# Shaping a minibinder against a MADF domain-containing protein

## The starting design

The starting design is a helical, 90-residue minibinder that rests its second and third helices on a MADF domain-containing protein from Trachymyrmex cornetzi.

Target sequence: MEKEEEFDYSNTYDASPDDLELIKLVRSNPGLWNNSLKIYNKIEEKNLVWSMIGQNLSTPLSGLDAQKKFSNLRSTFGRLYKKVVQSQPKSGSAGNHPVYIPSWPLYNELLFLKDAIKPRK

Starting binder: SMEEAASEFEEEVKEAKENGASKEELKALLQKGLALQAEARADVDEVRRQLAEHPDDDDMQKRLQKKLEKARKIMARILMAVFAVLEMLQ

Predicted structure:
């Protein structure tokens, strides 16, 4: 029998249209996620950006709730990304182990975060 | 109109990017964008208020939902232009 790729069938990985809208808005503002960029000079500027993002969703959220929701999505992505990296063949290994492929529909939409999770100096 | 204001702002932001606007010019443009965002939000909030006031009128609900979609698209256009200004200020 052929080797199967590992799939994550967890029911905790939702892909609502509202989550995709949130991800796209945050991706469009690198200052919220790219650690190589300077953070906004004042906390009120950052909070205003989150408030505007929340208001632009089809189902509006407060800035705080939008930020909390994205934090949860980022955490889920980080856990899945770690599994992906750990499943990769190492240099000099036979490479016979299955590669982990996340089943979460939002995973690829969050790939822009991969360098932010492992920042370079 | 808000659509005309959004288009004008988008053009100003495009020119600022192409011409390498100064930090002072970008900060002024940001303040303009924030004011436009507040106006666009007020339009969206008014339509949402009208939707809540007429829950039993199916024809009005359909018309107001279309108006809401248009107002939200204008607000999103302004937001994207504001994000472009913020990126240039990085």
């Amino acid at each position: 029998m052929e080797k199967e790729e590992e799939f994550d069938y967890s029911n905790t990985y939702d892909a609502s249209p509202d989550d995709l809208e949130l991800i796209k808005l945050v991706r469009s503002n690198p200052g919220l996620w790219n650690n190589s960029l300077k953070i906004y000079n004042k906390i009120e500027e950052k909070n205003l950006v989150w408030s505007m993002i929340g208001q632009n969703l089809s189902t509006p959220l407060s800035g705080l709730d939008a930020q909390k929701k994205f934090s949860n999505l980022r955490s889920t992505f980080g856990r899945l990304y770690k599994k992906v990296v750990q499943s990769q063949p190492k240099s000099g290994s036979a490479g016979n182990h299955p590669v982990y492929i996340p089943s979460w529909p939002l995973y690829n939409e969050l790939l822009f975060l991969k360098d932010a999770i492992k920042p370079r100096k | 109109s808000m659509e005309e204001a959004a288009s004008e702002f988008e053009e100003e932001v495009k020119e600022a990017k192409e011409n390498g606007a100064s930090k002072e010019e970008l900060k002024a443009l940001l303040q303009k964008g924030l004011a436009l965002q507040a106006e666009a939000r007020a339009d969206v909030d008014e339509v949402r208020r009208q939707l809540a006031e007429h829950p039993d009128d199916d024809d009005m609900q359909k018309r107001l939902q279309k108006k809401l979609e248009k107002a939200r698209k204008i607000m999103a256009r302004i937001l994207m232009a504001v994000f472009a200004v913020l990126e240039m200020l990085q």

From binder helix 2, L34 lies against target L48 and M52, Q37 against M52, R41 against Q55, and R48 against P60. From helix 3, R72, M75, A76 and L79 gather around target N56, while M80 and F83 meet target S28. Binder Q90, at the chain's end, reaches target L37.

All structures and binding outcomes here are computed predictions, not measurements. Each mutant carries replacements in the binder and is compared with the baseline, the best design so far.

## M75A

Binder M75, in helix 3, packs against target N56. Under M75A, the interface is predicted to become weaker. Alanine only grazes N56, probably because a methyl group cannot span the gap that methionine fills.

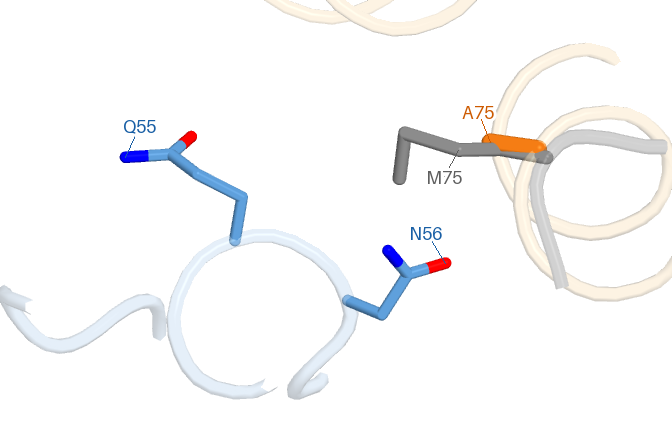
M75A beside target Q55 and N56, with the old side chain in gray, the new one in orange and target residues in blue. The close-ups each come from a single predicted structure, whose polar contacts are dashed; the text goes by what most predictions agree on, which may be fewer bonds.

## R72M

Binder R72, in helix 3, hydrogen-bonds to the backbone of target N56 and leans on S58. The predicted annotation for R72M is affinity-reducing. Methionine merely brushes target N56, L57 and S58. It has length but no side-chain hydrogen-bond donor, which likely explains the loss.

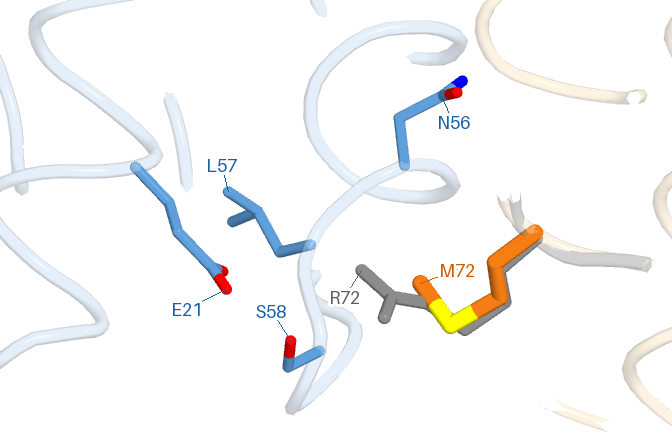
R72M with target E21, N56, L57 and S58.

## R72K

Lysine keeps the positive charge at the position that bonds to the target's N56 backbone. Following R72K, the complex shows greatly impaired binding in the model. K72 hydrogen-bonds to target S58 instead. Both replacements lose the backbone bond, suggesting that the reach and shape of arginine's guanidinium group matter more than charge alone.

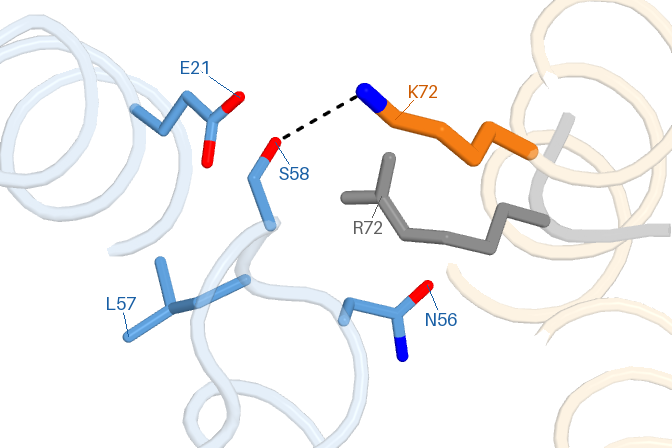
R72K with target E21, N56, L57 and S58.

## L30F

Binder L30, in helix 2, has no consistent contact with the target. With L30F, the interface is expected to grow stronger. The ring packs against target E45, plausibly covering the nonpolar stem of a glutamate that leucine cannot reach. This mutant becomes the baseline.

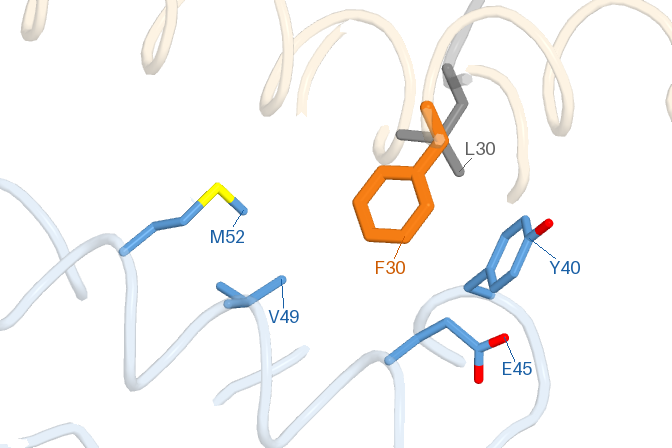
L30F with target Y40, E45, V49 and M52.

## L79M/L89M/Q90E

Binder L79 rests on target M52 and N56, while the terminal L89 and Q90 rest on target Y40 and L37, respectively. Together, these replacements are predicted to reduce affinity. M79 adds target I53 and binder V82 gains M52, but M89 and E90 only skim the target loop around I39. A looser end may outweigh the gains, though no replacement is isolated.

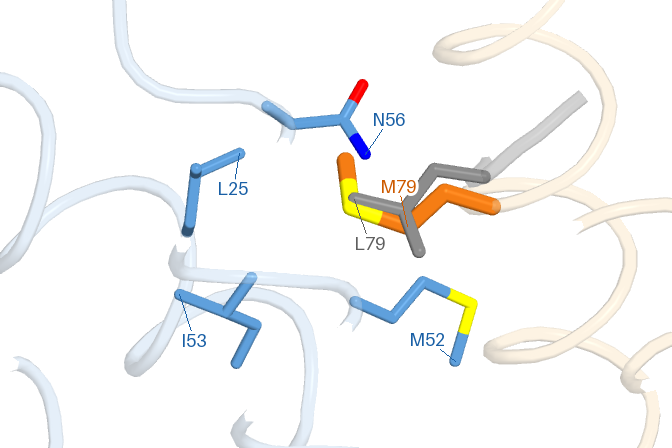
L79M with target L25, M52, I53 and N56.

## M75A on the L30F baseline

Binder M75 still packs against target N56 in this baseline. Following M75A, modelled binding is severely impaired. Alanine again hardly reaches N56, and binder Q37 loses target M52. New contacts, including a salt bridge from binder R72 to target E21, apparently cannot make up for the missing packing.

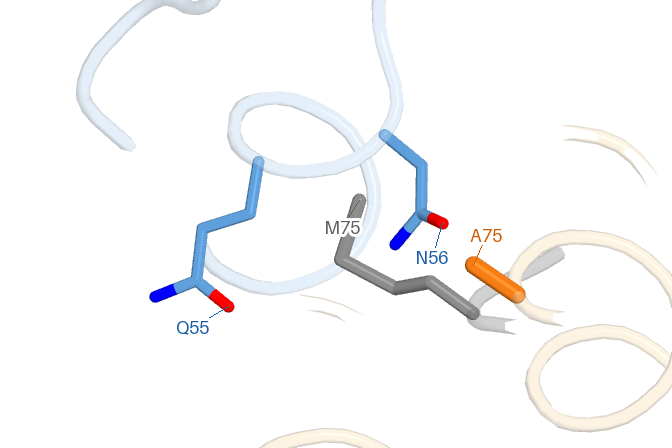
M75A with target Q55 and N56.

## R41L/R72N/M80W

Binder R41 lies against target Q55, R72 hydrogen-bonds to N56 and S58, and M80 grazes L25. Under these replacements, the predicted interface becomes much weaker. No reliable bound arrangement emerges, so contacts cannot explain the result. Shortening R72 is a reasonable suspect, given the earlier mutants at that position.

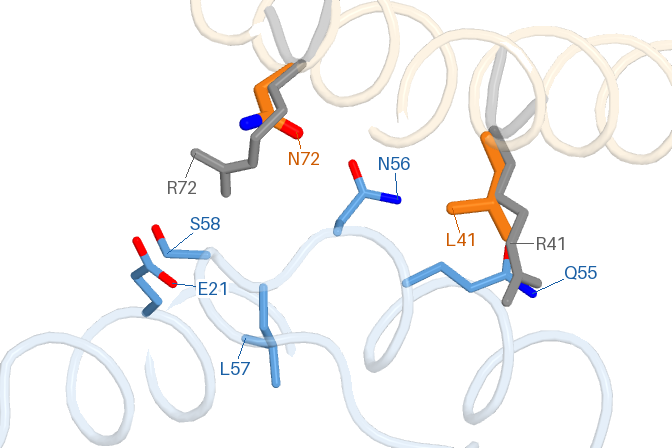
R72N and R41L, laid onto the baseline's pose, with target E21, Q55, N56, L57 and S58.

## F30Y/V44A/M75A

Binder F30 packs on target E45 and M75 on N56, while V44, in helix 2, has no lasting target contact. The computed annotation is strongly affinity-reducing. Y30 shifts to target L48, A44 stays clear, and A75 scarcely meets N56. M75A alone causes a large predicted loss, so this mutant says little about tyrosine.

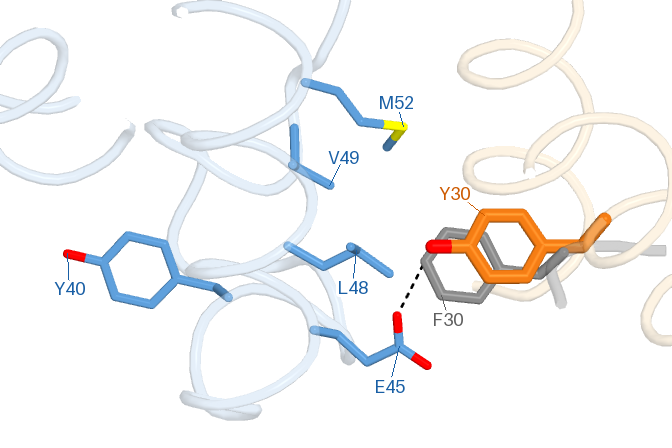
F30Y with target Y40, E45, L48, V49 and M52.

## K27G/A76S/F83K

Binder K27, in helix 2, makes no regular contact, A76 hydrogen-bonds through its backbone to target N56, and F83 nestles among target S28, N29, V49 and I53. Following these replacements, predicted binding is far poorer. The model cannot place the binder with confidence. Lysine may bring charge into a partly hydrophobic site, and glycine may loosen the helix, but their effects cannot be separated.

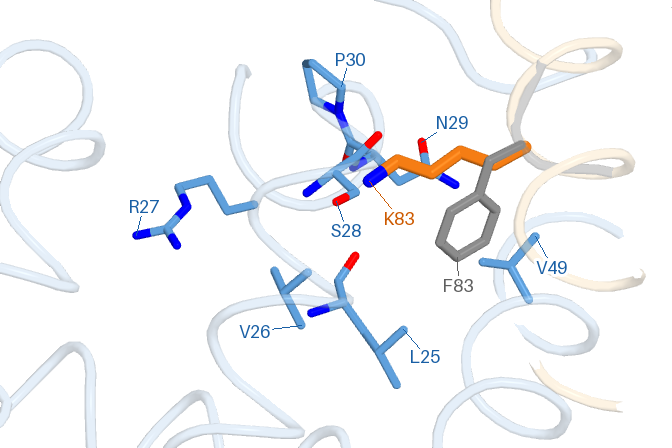
F83K, laid onto the baseline's pose, with target L25, S28, N29 and V49 among the residues drawn.

## K27V

Here binder K27, which has no stable target contact, changes alone. Under K27V, the predicted interface is neither stronger nor weaker. Valine also stays off the target, so the position seems to contribute little. The baseline keeps lysine.

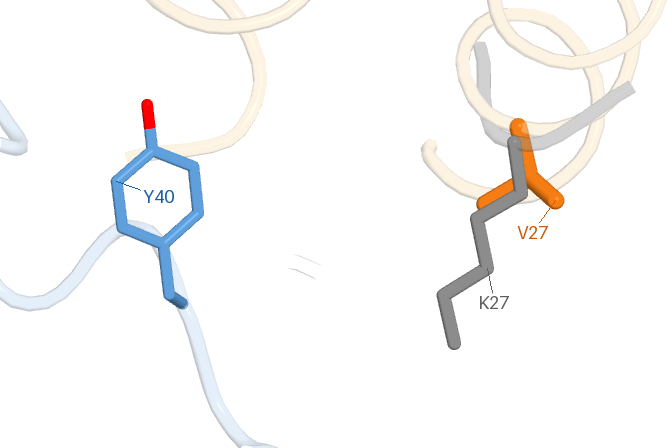
K27V with target Y40.

## R41L

Binder R41, in helix 2, packs against target Q55. R41L is predicted to be roughly affinity-neutral. Leucine keeps that packing, and binder Q37 gains a hydrogen bond to Q55. Arginine's charge thus appears dispensable here, and R41L alone is unlikely to explain the R41L/R72N/M80W result. The baseline is unchanged.

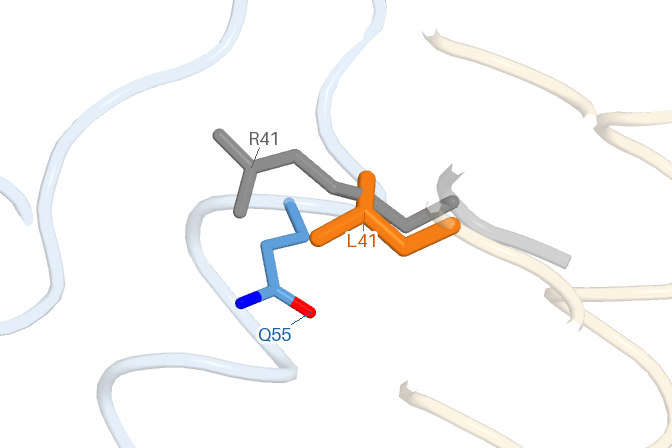
R41L with target Q55.

## K27F/M75F/L79M

Binder K27 sits away from the target, while M75 and L79 both lie against target N56, and L79 also against M52. After these replacements, the complex is expected to bind much less well. There is no trustworthy pose to interpret. A rigid ring at position 75 could crowd N56, but that remains conjecture.

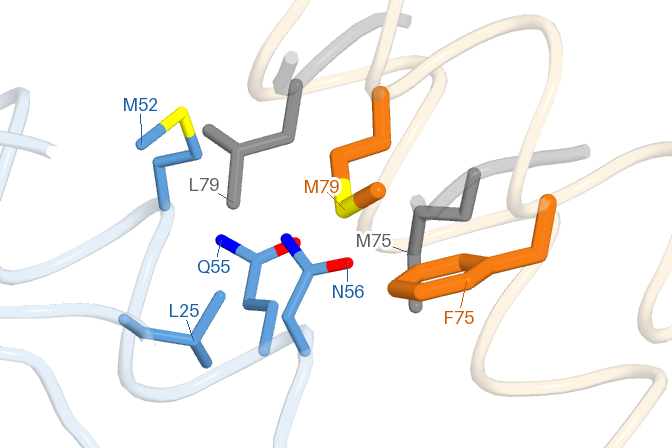
L79M and M75F with target L25, M52, Q55 and N56.

## M75R

Arginine offers a long, charged alternative to the binder methionine that packs on target N56. Under M75R, the modelled interface weakens greatly. Yet R75 still packs on N56 and hydrogen-bonds to both it and the Q55 backbone, so the contacts do not explain the loss. Stripping water from a charged group close to binder R72 may cost more than these bonds return.

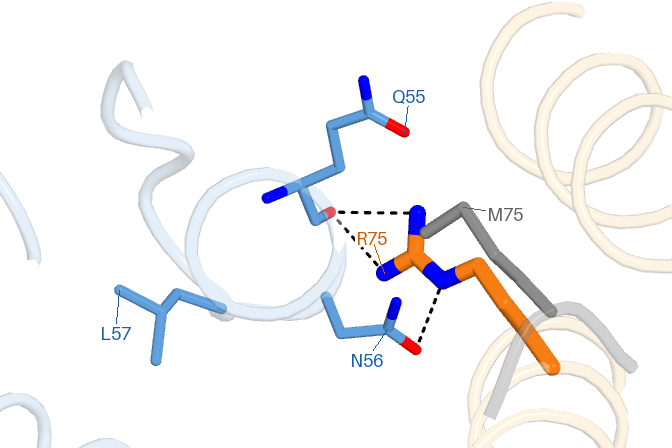
M75R with target Q55, N56 and L57.

## R48D/L86I/L89I

Binder R48, in helix 2, hydrogen-bonds to the target's L57 backbone and lies on P60. In helix 3, L86 brushes target N29, Y40 and V49, and L89 rests on Y40. The prediction for this mutant is a large drop in affinity. I86 packs on target I39, but D48 and I89 lose steady contact. Aspartate is short and cannot donate arginine's hydrogen bond, and releasing both ends of the interface probably contributes.

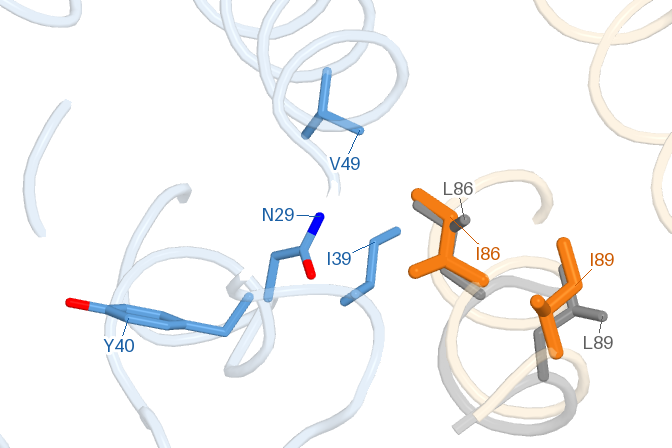
L86I and L89I with target N29, I39, Y40 and V49.

## E24K/L34V/A76L

In helix 2, binder E24 has no persistent contact and L34 packs on target L48 and M52. In helix 3, the A76 backbone bonds to target N56. Following these replacements, the complex shows improved predicted binding. K24 stays off the target, V34 and L76 keep their predecessors' contacts, and binder L79 gains target L25 and I53. The helices may settle more snugly, though no single replacement can be credited. This mutant becomes the baseline.

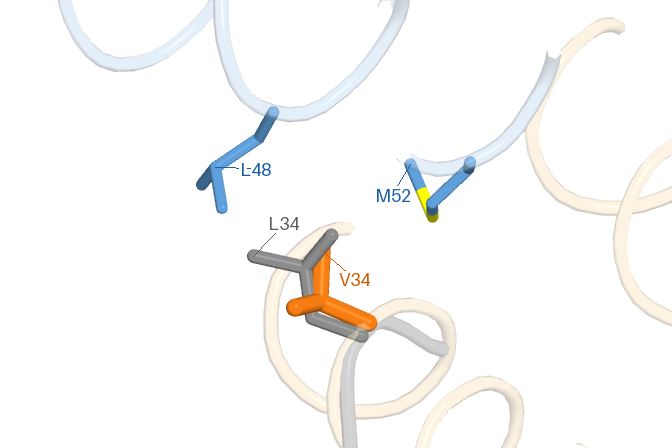
L34V with target L48 and M52.

## K27E/D59E/M75A

In this baseline, binder K27 grazes target N41, D59 in helix 3 has no regular contact, and M75 packs on N56. With these replacements, the interface is predicted to weaken. Neither glutamate engages the target, and A75 only skims N56. Binder F83 gains target V49, but F30 loses E45 and V49, and L76 loses its bond to N56. The result fits the earlier M75A mutants, although the glutamates may contribute.

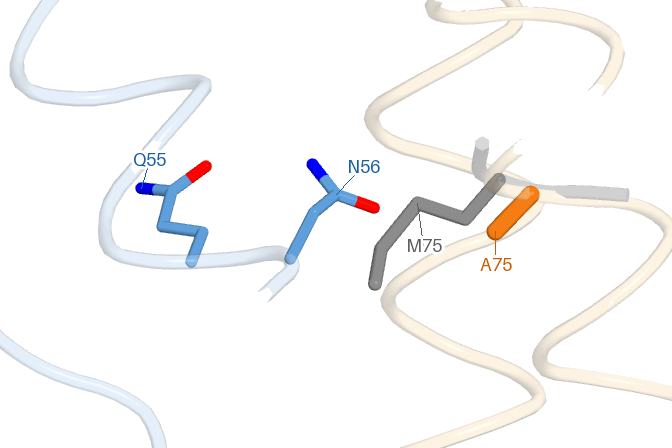
M75A with target Q55 and N56.

## What this target wants

The best design overall carries E24K/L30F/L34V/A76L. It is predicted to bind far better than the start, with a confidently modelled interface.

Final binder: SMEEAASEFEEEVKEAKENGASKKELKALFQKGVALQAEARADVDEVRRQLAEHPDDDDMQKRLQKKLEKARKIMLRILMAVFAVLEMLQ

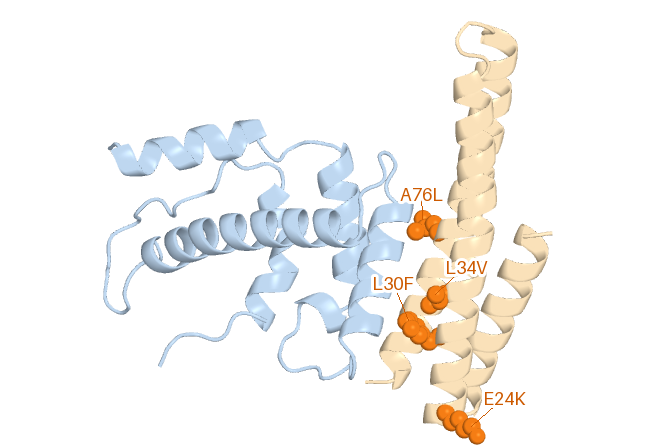
The final complex, with the target in pale blue, the binder in pale orange and side chains that differ from the start as orange spheres.

The predictions favor a binder that encloses target N56. Binder position 72 prefers arginine, which bonds to the N56 backbone and to S58. Position 75 prefers methionine, long and uncharged, and the backbone of position 76 supplies another hydrogen bond.

Beside this, the models favor nonpolar side chains along the target helix from E45 to I53. Phenylalanine outperforms leucine at binder position 30, and V34, L79 and F83 cover target L48, M52 and I53 in the best design. At the edges, binder R48 meets target P60, while L86 and Q90 meet the loop from L37 to Y40, although these positions are never tested singly. Position 27 tolerates valine, and position 41 tolerates leucine.

The predictions argue against methionine or lysine at binder position 72, and against alanine or arginine at 75. Less certainly, they discourage a charge at 83 or an aspartate at 48. Extra hydrogen bonds alone do not ensure better predicted binding.